# Mutations in an antibody Fv directed at a HicB-like antitoxin

The target was the HicB-like antitoxin domain-containing protein of *Companilactobacillus mishanensis*.

Target sequence (residues cited without a prefix): MKAVYPVTMIKCDRDYSPYYINIPDFDFSFHAENIVDAMETARQNICKRIMKLNREGKVIPKSNSIIPTTYQSDIITLIDIDTDKYLNLPEKKRFKVMF

Starting Fv (H: heavy, L: light, each chain numbered sequentially): VH: QVQLQQSGPGLVKPSGTLSLTCAVSGASITGGFEWSWVRQSPGRGLEWIGGIAPSGRAYYSPSLKSRVTMSVDQPKNQFSLHLTSVTAADTAVYYCARLDIPEDYWGQGTLVTVSS VL: DIQLTQSPSSLSVSVGDRVTITCRASQAIRNFLAWYQQKPGKAPKLLLYAASKLQSGVPSRFSGSGSGTDFTLTISSLQPEDFATYYCQHYLGLPFFGGGTKVEIK

Backbone model:
């Protein structure tokens, strides 16, 4: 399954994982060390949630390219996902910054 | 489903080290989320102690930073808390938790008493 | 660090009363605020997140409002099972909690 979803990022006043990421279509958030890690973590966790919803027979959020209302200082991107690529990636390598 | 199971001694002598372990099932501890310890005493309410970032880096509440360490045992899918130089003020119920709102998970709680 | 100040520290109330608890952040946190309920001997239970969204399974008598720095939890008609301690928590920075509000029977 291929789709896109909007992701918003705020740089917080934290020493560790200073980026706060929110993914409205899946109603979850997390912190990341940098933008590259944020994007990869978002992609992996969106794919994981899609596969869980599919196994449970639940509705999967439709692909969404609509940019949410945001503050001037926010970073906004569309994250493309491909659940077929996620299934082929070993779980421990999904977090490449964690060795 | 994700479950957190705590273990560790409930009694610690003054000036000793408080040590607790949280076993995680239903998710990988390296799965991209932060894992925390929180404590609760009558005089303080809920107090976040520290957390482990997805990178494996531990970070701590400024008020406890000098006395606390946290670690991960990835093969056992567990994370641990060590608090040194304990006093009666450290008597509390200790919780491990994953605090990724709205998907929060809590351990069962462990009462740790600091007493001679 | 973003501190949360909760008030009041305790309330004596009766079943059926409207209960209002406030939480103030030392810096703006937009709507990244959660409310927890905790009963003795149990872990905290998430009631609301994003300032006003009800967690699954939470009764509609619970509501939340606010954004920025000032937030309110309201229980429209207190039930016997609602006697508990309530905590706010932000999740924009380090996940600090408010000091708690004990809601007890009058």
């Amino acid at each position: 399954m291929k789709a896109v979803y909007p992701v918003t990022m705020i740089k917080c006043d934290r020493d560790y994982s200073p980026y706060y990421i929110n993914i409205p279509d899946f109603d979850f958030s997390f912190h990341a060390e940098n933008i590259v890690d944020a994007m990869e973590t978002a992609r992996q966790n969106i794919c994981k949630r899609i596969m869980k919803l599919n196994r449970e027979g639940k509705v999967i959020p439709k692909s969404n390219s609509i940019i949410p209302t945001t503050y001037q200082s926010d970073i906004i991107t569309l994250i493309d996902i491909d659940t077929d690529k996620y299934l082929n990636l070993p779980e421990k390598k999904r977090f490449k910054v964690m060795f | 489903q994700v479950q957190l199971q705590q273990s560790g001694p409930g009694l610690v002598k003054p000036s000793g080290t408080l040590s607790l372990t949280c076993a995680v099932s239903g998710a990988s501890i390296t799965g991209g989320f932060e894992w925390s310890w929180v404590r609760q005493s009558p005089g303080r309410g809920l107090e976040w102690i520290g957390g482990i970032a997805p990178s494996g880096r531990a970070y701590y509440s400024p008020s406890l930073k000098s006395r606390v360490t946290m670690s991960v045992d990835q093969p056992k899918n567990q994370f641990s808390l060590h608090l040194t130089s304990v006093t009666a003020a450290d008597t509390a119920v200790y919780y491990c938790a994953r605090l990724d709102i709205p998907e929060d998970y809590w351990g069962q709680g462990t009462l740790v008493t600091v007493s001679s | 660090d973003i501190q949360l100040t909760q008030s009041p520290s305790s309330l004596s109330v009766s079943v059926g009363d409207r209960v209002t608890i406030t939480c103030r952040a030392s810096q703006a946190i937009r709507n990244f605020l959660a409310w927890y309920q905790q009963k003795p001997g149990k872990a905290p239970k998430l009631l609301l997140y994003a300032a006003s969204k009800l967690q699954s399974g939470v009764p509609s008598r619970f509501s939340g409002s606010g954004s920025g720095t000032d937030f309110t939890l309201t229980i429209s008609s207190l039930q016997p099972e609602d006697f508990a301690t309530y905590y706010c928590q932000h999740y924009l920075g380090l996940p600090f909690f408010g000091g708690g509000t004990k809601v007890e029977i009058k």

All structures and binding effects described here were predicted by computation, and none was measured in a laboratory.

(1) Mutating L:Leu92 to Ala, in CDR-L3, gave a design that scored below the starting one. Leucine had rested against Ile10, Cys12 and Tyr20, with a backbone hydrogen bond to His31. Alanine exchanged these for a main-chain hydrogen bond with Asp13, and the binder shifted. A methyl group was probably too small to cover this largely hydrophobic patch.

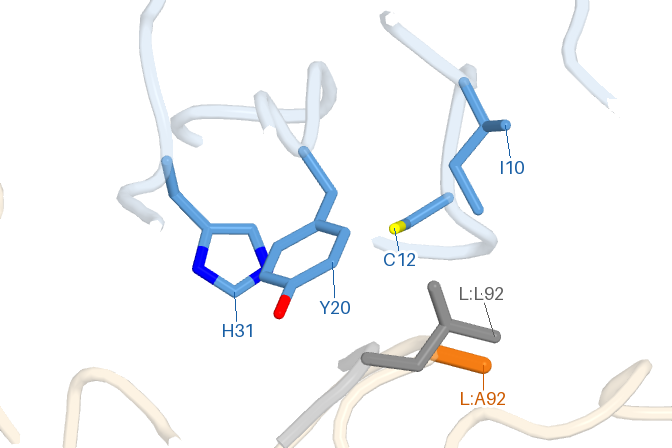
L:Leu92 to Ala, with the old side chain in gray, the new in orange, and target residues Ile10, Cys12, Tyr20 and His31 in blue. Only one of the repeated predictions is pictured each time, with dashes for its possible hydrogen bonds; the text counts only contacts that most of the models share.

(2) L:Leu92 to Arg was far inferior to the starting design by the score. The binder could not be placed reliably, so no new contacts could be assigned. A charged group presumably suited the nonpolar surface around Ile10 poorly, and leucine was retained.

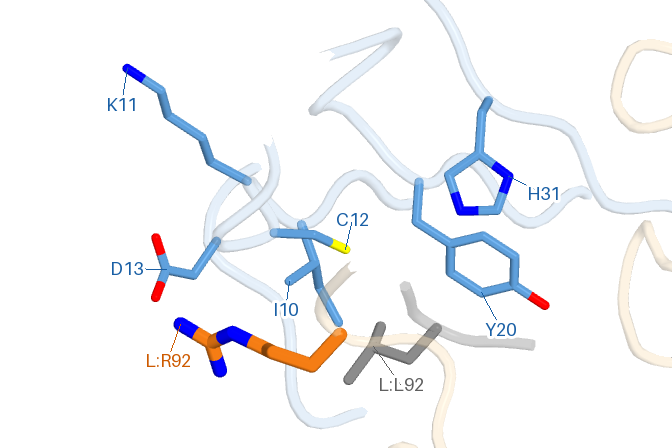
L:Leu92 to Arg, with target Ile10, Cys12, Tyr20 and His31.

(3) With H:Asp100 to Thr, in CDR-H3, the Fv was predicted to bind more tightly, and it became the running best. Aspartate had only grazed Ser29, whereas threonine lay against Phe28. An uncharged, methyl-bearing side chain plausibly made a better neighbour for the ring. The binder also shifted, bringing H:Phe33 onto Thr41 and H:Ala53 onto Glu33 while drawing L:Leu92 off Ile10, so the gain may not have been purely local.

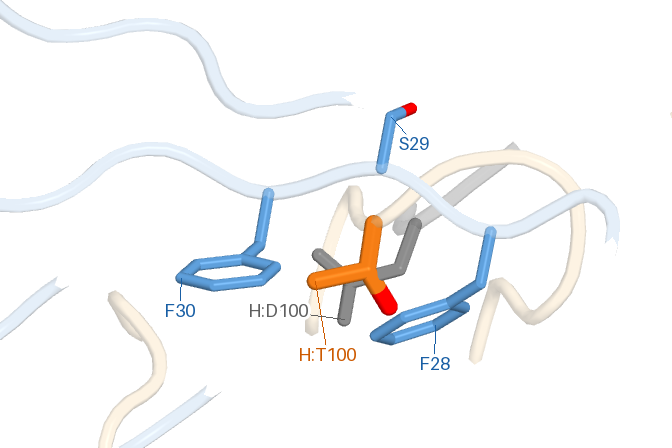
H:Asp100 to Thr, with target Phe28, Ser29 and Phe30.

(4) H:Gly32 to Lys, in CDR-H1, scored far below the running best. Glycine had sat at the edge of contact with Phe30, His31 and Thr41, and lysine merely brushed His31, Asn45 and Val97. Meanwhile H:Thr100 left Phe28 and H:Ser55 lost its hydrogen bond to Glu33, suggesting that the added bulk disturbed neighbouring loops.

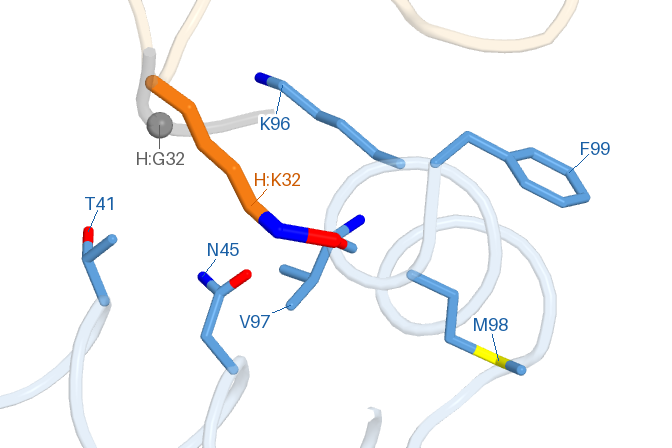
H:Gly32 to Lys, with target Thr41, Asn45 and Val97.

(5) The mutation L:Arg30 to Ile, in CDR-L1, was expected to hurt considerably. Arginine had lain along Ile10 and Tyr71 and formed a salt bridge with Asp74. Isoleucine met only Gln72, apparently lacking both the reach and the charge that this site favored.

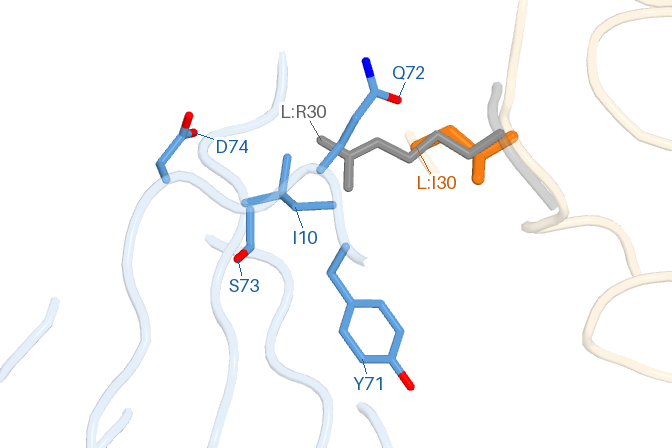
L:Arg30 to Ile, with target Ile10, Tyr71, Gln72 and Asp74.

(6) Changing L:Arg30 to Asn gave an Fv predicted to bind much more weakly than the running best. Asparagine scarcely reached Gln72 and replaced none of arginine's interactions. The failure of both a polar and a nonpolar substitute pointed to a need for a long, positive side chain, and arginine stayed.

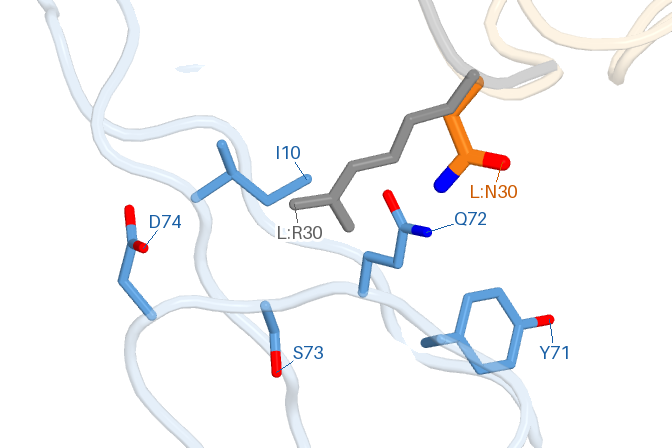
L:Arg30 to Asn, with target Ile10, Tyr71, Gln72 and Asp74.

(7) H:Tyr59 to Phe, in CDR-H2, scored about level with the running best and was not adopted. Both rings leaned on Tyr16, so the hydroxyl seemed to contribute little.

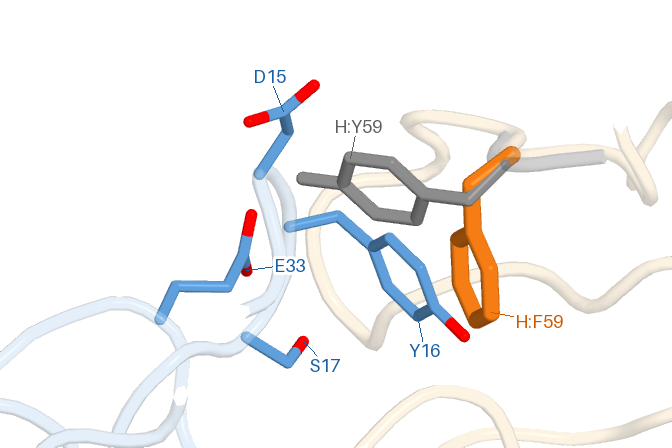
H:Tyr59 to Phe, with target Tyr16 and Ser17.

(8) In this round, H:Gly32 to Arg was markedly inferior by the score. Unlike glycine, arginine engaged the target extensively, forming a salt bridge with Asp37, hydrogen bonding to Thr41 and Gln44, and lying against Thr41 and Phe95. However, H:Phe33 came off Thr41, H:Ala53 off Glu33 and, as with lysine, H:Thr100 off Phe28. A long side chain here appeared to cost more in established packing than its own contacts returned.

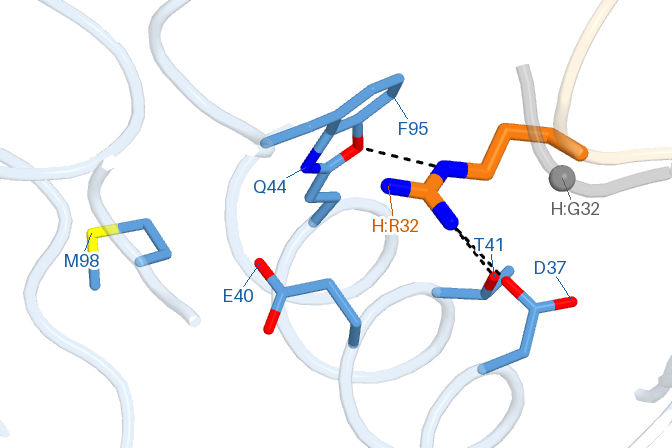
H:Gly32 to Arg, with target Asp37, Thr41, Gln44 and Phe95.

(9) H:Ile101 to Phe, in CDR-H3, was expected to hurt. Both residues hydrogen bonded to Ser29 through the backbone, so their own contacts did not explain the result. Elsewhere, H:Glu34 gained Ser17 while H:Glu103 lost its packing against Phe28, perhaps because the larger ring unsettled the loop.

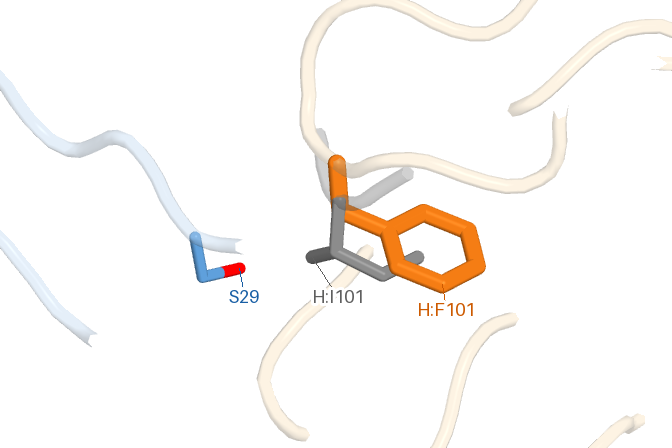
H:Ile101 to Phe, with target Ser29.

(10) The framework mutation L:Tyr49 to Pro scored far below the running best. Tyrosine had both touched and hydrogen bonded to Asp27, whereas proline made no lasting contact. H:Thr100 and H:Pro102 also parted from Phe28, and H:Ile101 lost a hydrogen bond to Ser29. The tyrosine may therefore have supported CDR-H3, or proline may have distorted the framework beside it.

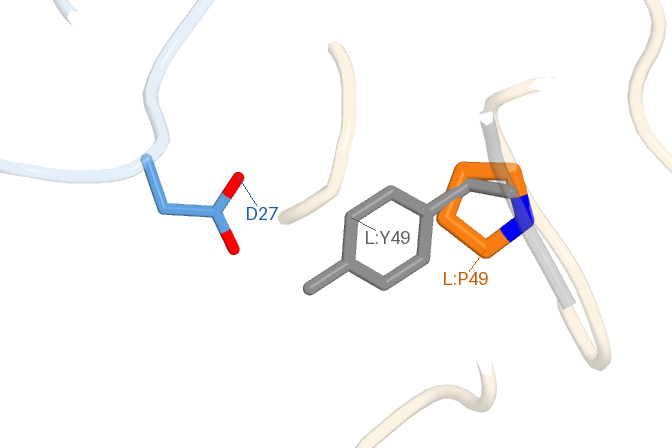
L:Tyr49 to Pro, with target Asp27.

(11) H:Tyr59 to Trp left predicted binding essentially unchanged, and tyrosine was kept. The indole met Tyr16 as the smaller rings had, suggesting that any of these aromatic side chains could serve.

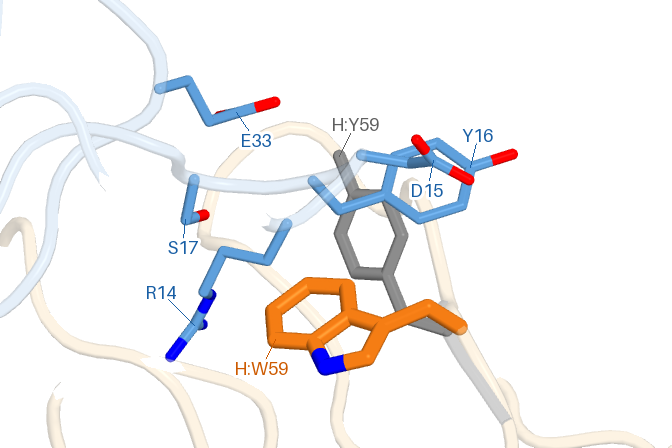
H:Tyr59 to Trp, with target Arg14, Tyr16 and Ser17.

(12) L:Phe32 to Ile, in CDR-L1, was superior by the score and joined H:Thr100 in the running best. Phenylalanine had contacted Ile10 and Tyr20, while isoleucine kept only Tyr20. L:Leu92 recovered Ile10 and its backbone hydrogen bond to His31, and L:Leu94 reached Arg14, although H:Ile101 gave up a hydrogen bond to Ser29. The smaller side chain probably left room for CDR-L3 to settle against the target.

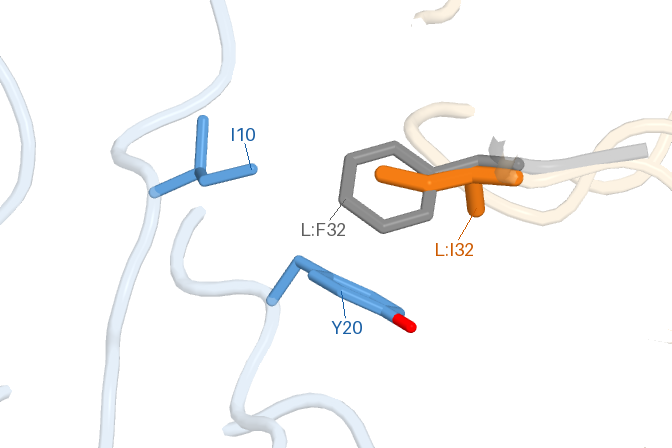
L:Phe32 to Ile, with target Ile10 and Tyr20.

(13) H:Ser28 to Asp, in CDR-H1, was expected neither to help nor to hurt, and was not carried forward. A glancing contact with Phe95 gave way to packing against Lys96, but the opposite charges formed no salt bridge.

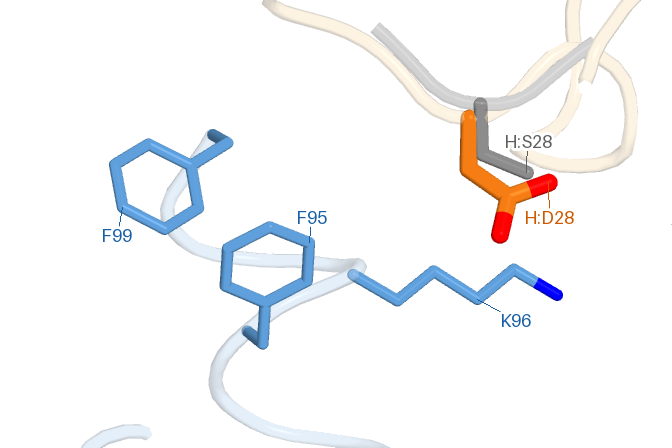
H:Ser28 to Asp, with target Phe95 and Lys96.

(14) With H:Gly26 to Arg, in the same loop, the design scored on a par with the running best, which stood. Either residue only skimmed Phe99, as would be expected at the periphery of an interface.

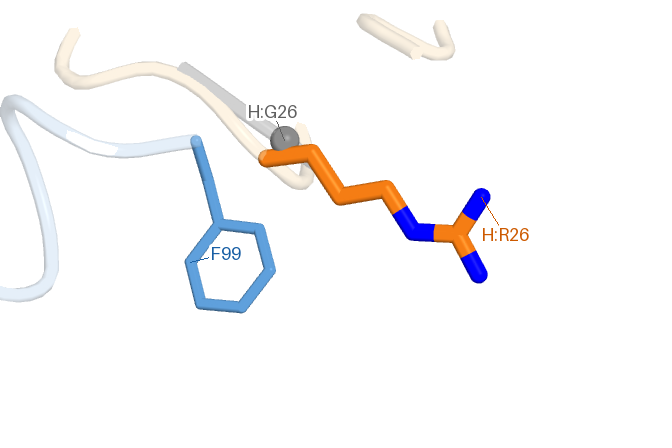
H:Gly26 to Arg, with target Phe99.

(15) Mutating H:Ala53 to Thr, in CDR-H2, made no appreciable difference to the score, so alanine remained. Threonine preserved the packing against Glu33 and added a hydrogen bond to it. Other contacts were traded, with H:Arg57 gaining Tyr16 as H:Trp48 and L:Leu94 lost it. The new bond may only have repaid the cost of displacing water.

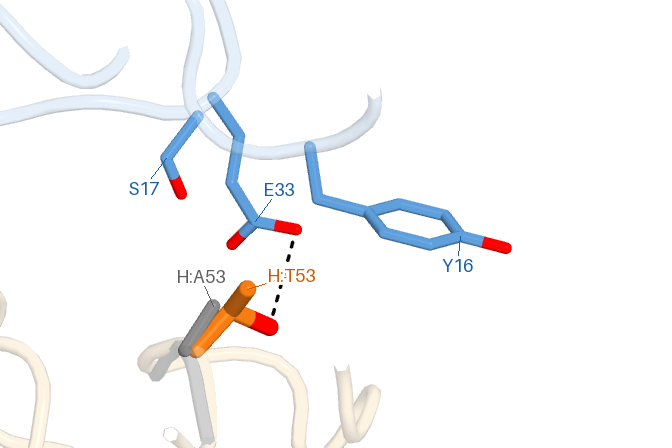
H:Ala53 to Thr, with target Tyr16, Ser17 and Glu33.

(16) H:Ala53 to Phe scored above the running best and was adopted. Where alanine had met only Glu33, the ring spread across Pro18, His31, Ala32 and Glu33. H:Tyr59 also gained Ser17 and H:Thr100 gained Phe30. The broader packing seemingly outweighed the loss of backbone hydrogen bonds from H:Ser55 to Glu33 and from L:Leu92 to His31.

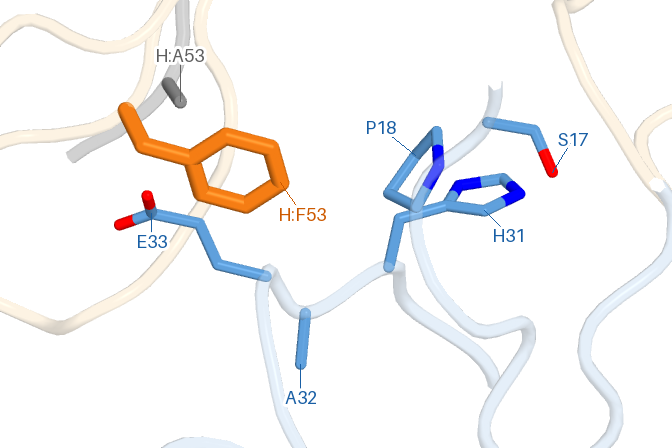
H:Ala53 to Phe, with target Pro18, His31, Ala32 and Glu33.

The best design overall combined H:Asp100 to Thr, L:Phe32 to Ile and H:Ala53 to Phe. It scored far above the starting Fv, and its interface was modelled with confidence.

Final sequence: VH: QVQLQQSGPGLVKPSGTLSLTCAVSGASITGGFEWSWVRQSPGRGLEWIGGIFPSGRAYYSPSLKSRVTMSVDQPKNQFSLHLTSVTAADTAVYYCARLTIPEDYWGQGTLVTVSS VL: DIQLTQSPSSLSVSVGDRVTITCRASQAIRNILAWYQQKPGKAPKLLLYAASKLQSGVPSRFSGSGSGTDFTLTISSLQPEDFATYYCQHYLGLPFFGGGTKVEIK

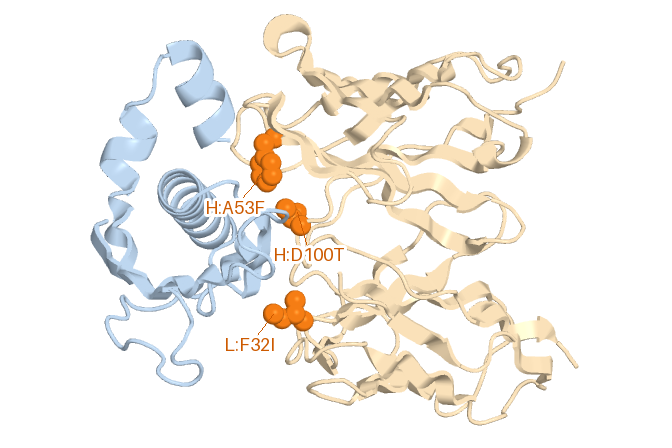
The final complex, with the target in pale blue, the binder in pale orange and the mutated side chains as orange spheres.

Taken together, the predictions favored a binder that covered the target's strand residues from Asp27 to Ala32, along with Ile10 and Tyr20. In the heavy chain, this meant a small, uncharged threonine at H:100 against Phe28 and Phe30, a broad ring at H:53, and an aromatic residue at H:59 against Tyr16. H:Ile101 paired its backbone with Ser29, while H:Phe33 packed across Phe28, Phe30, Thr41 and Asn45 and H:Glu103 formed a salt bridge with Arg49, although these last two positions were never varied. In the light chain, the preferences were for aliphatic side chains at L:32 (isoleucine) and L:92 (leucine), a long cation at L:30 for Asp74, and tyrosine at L:49 for Asp27.

The predictions disfavored long, basic residues in place of H:Gly32, phenylalanine at H:101, a very small or positively charged residue at L:92, shorter neutral residues at L:30, and proline at L:49. New polar contacts brought no clear predicted gain, and the mutations that loosened CDR-H3 from Phe28 all scored below the running best.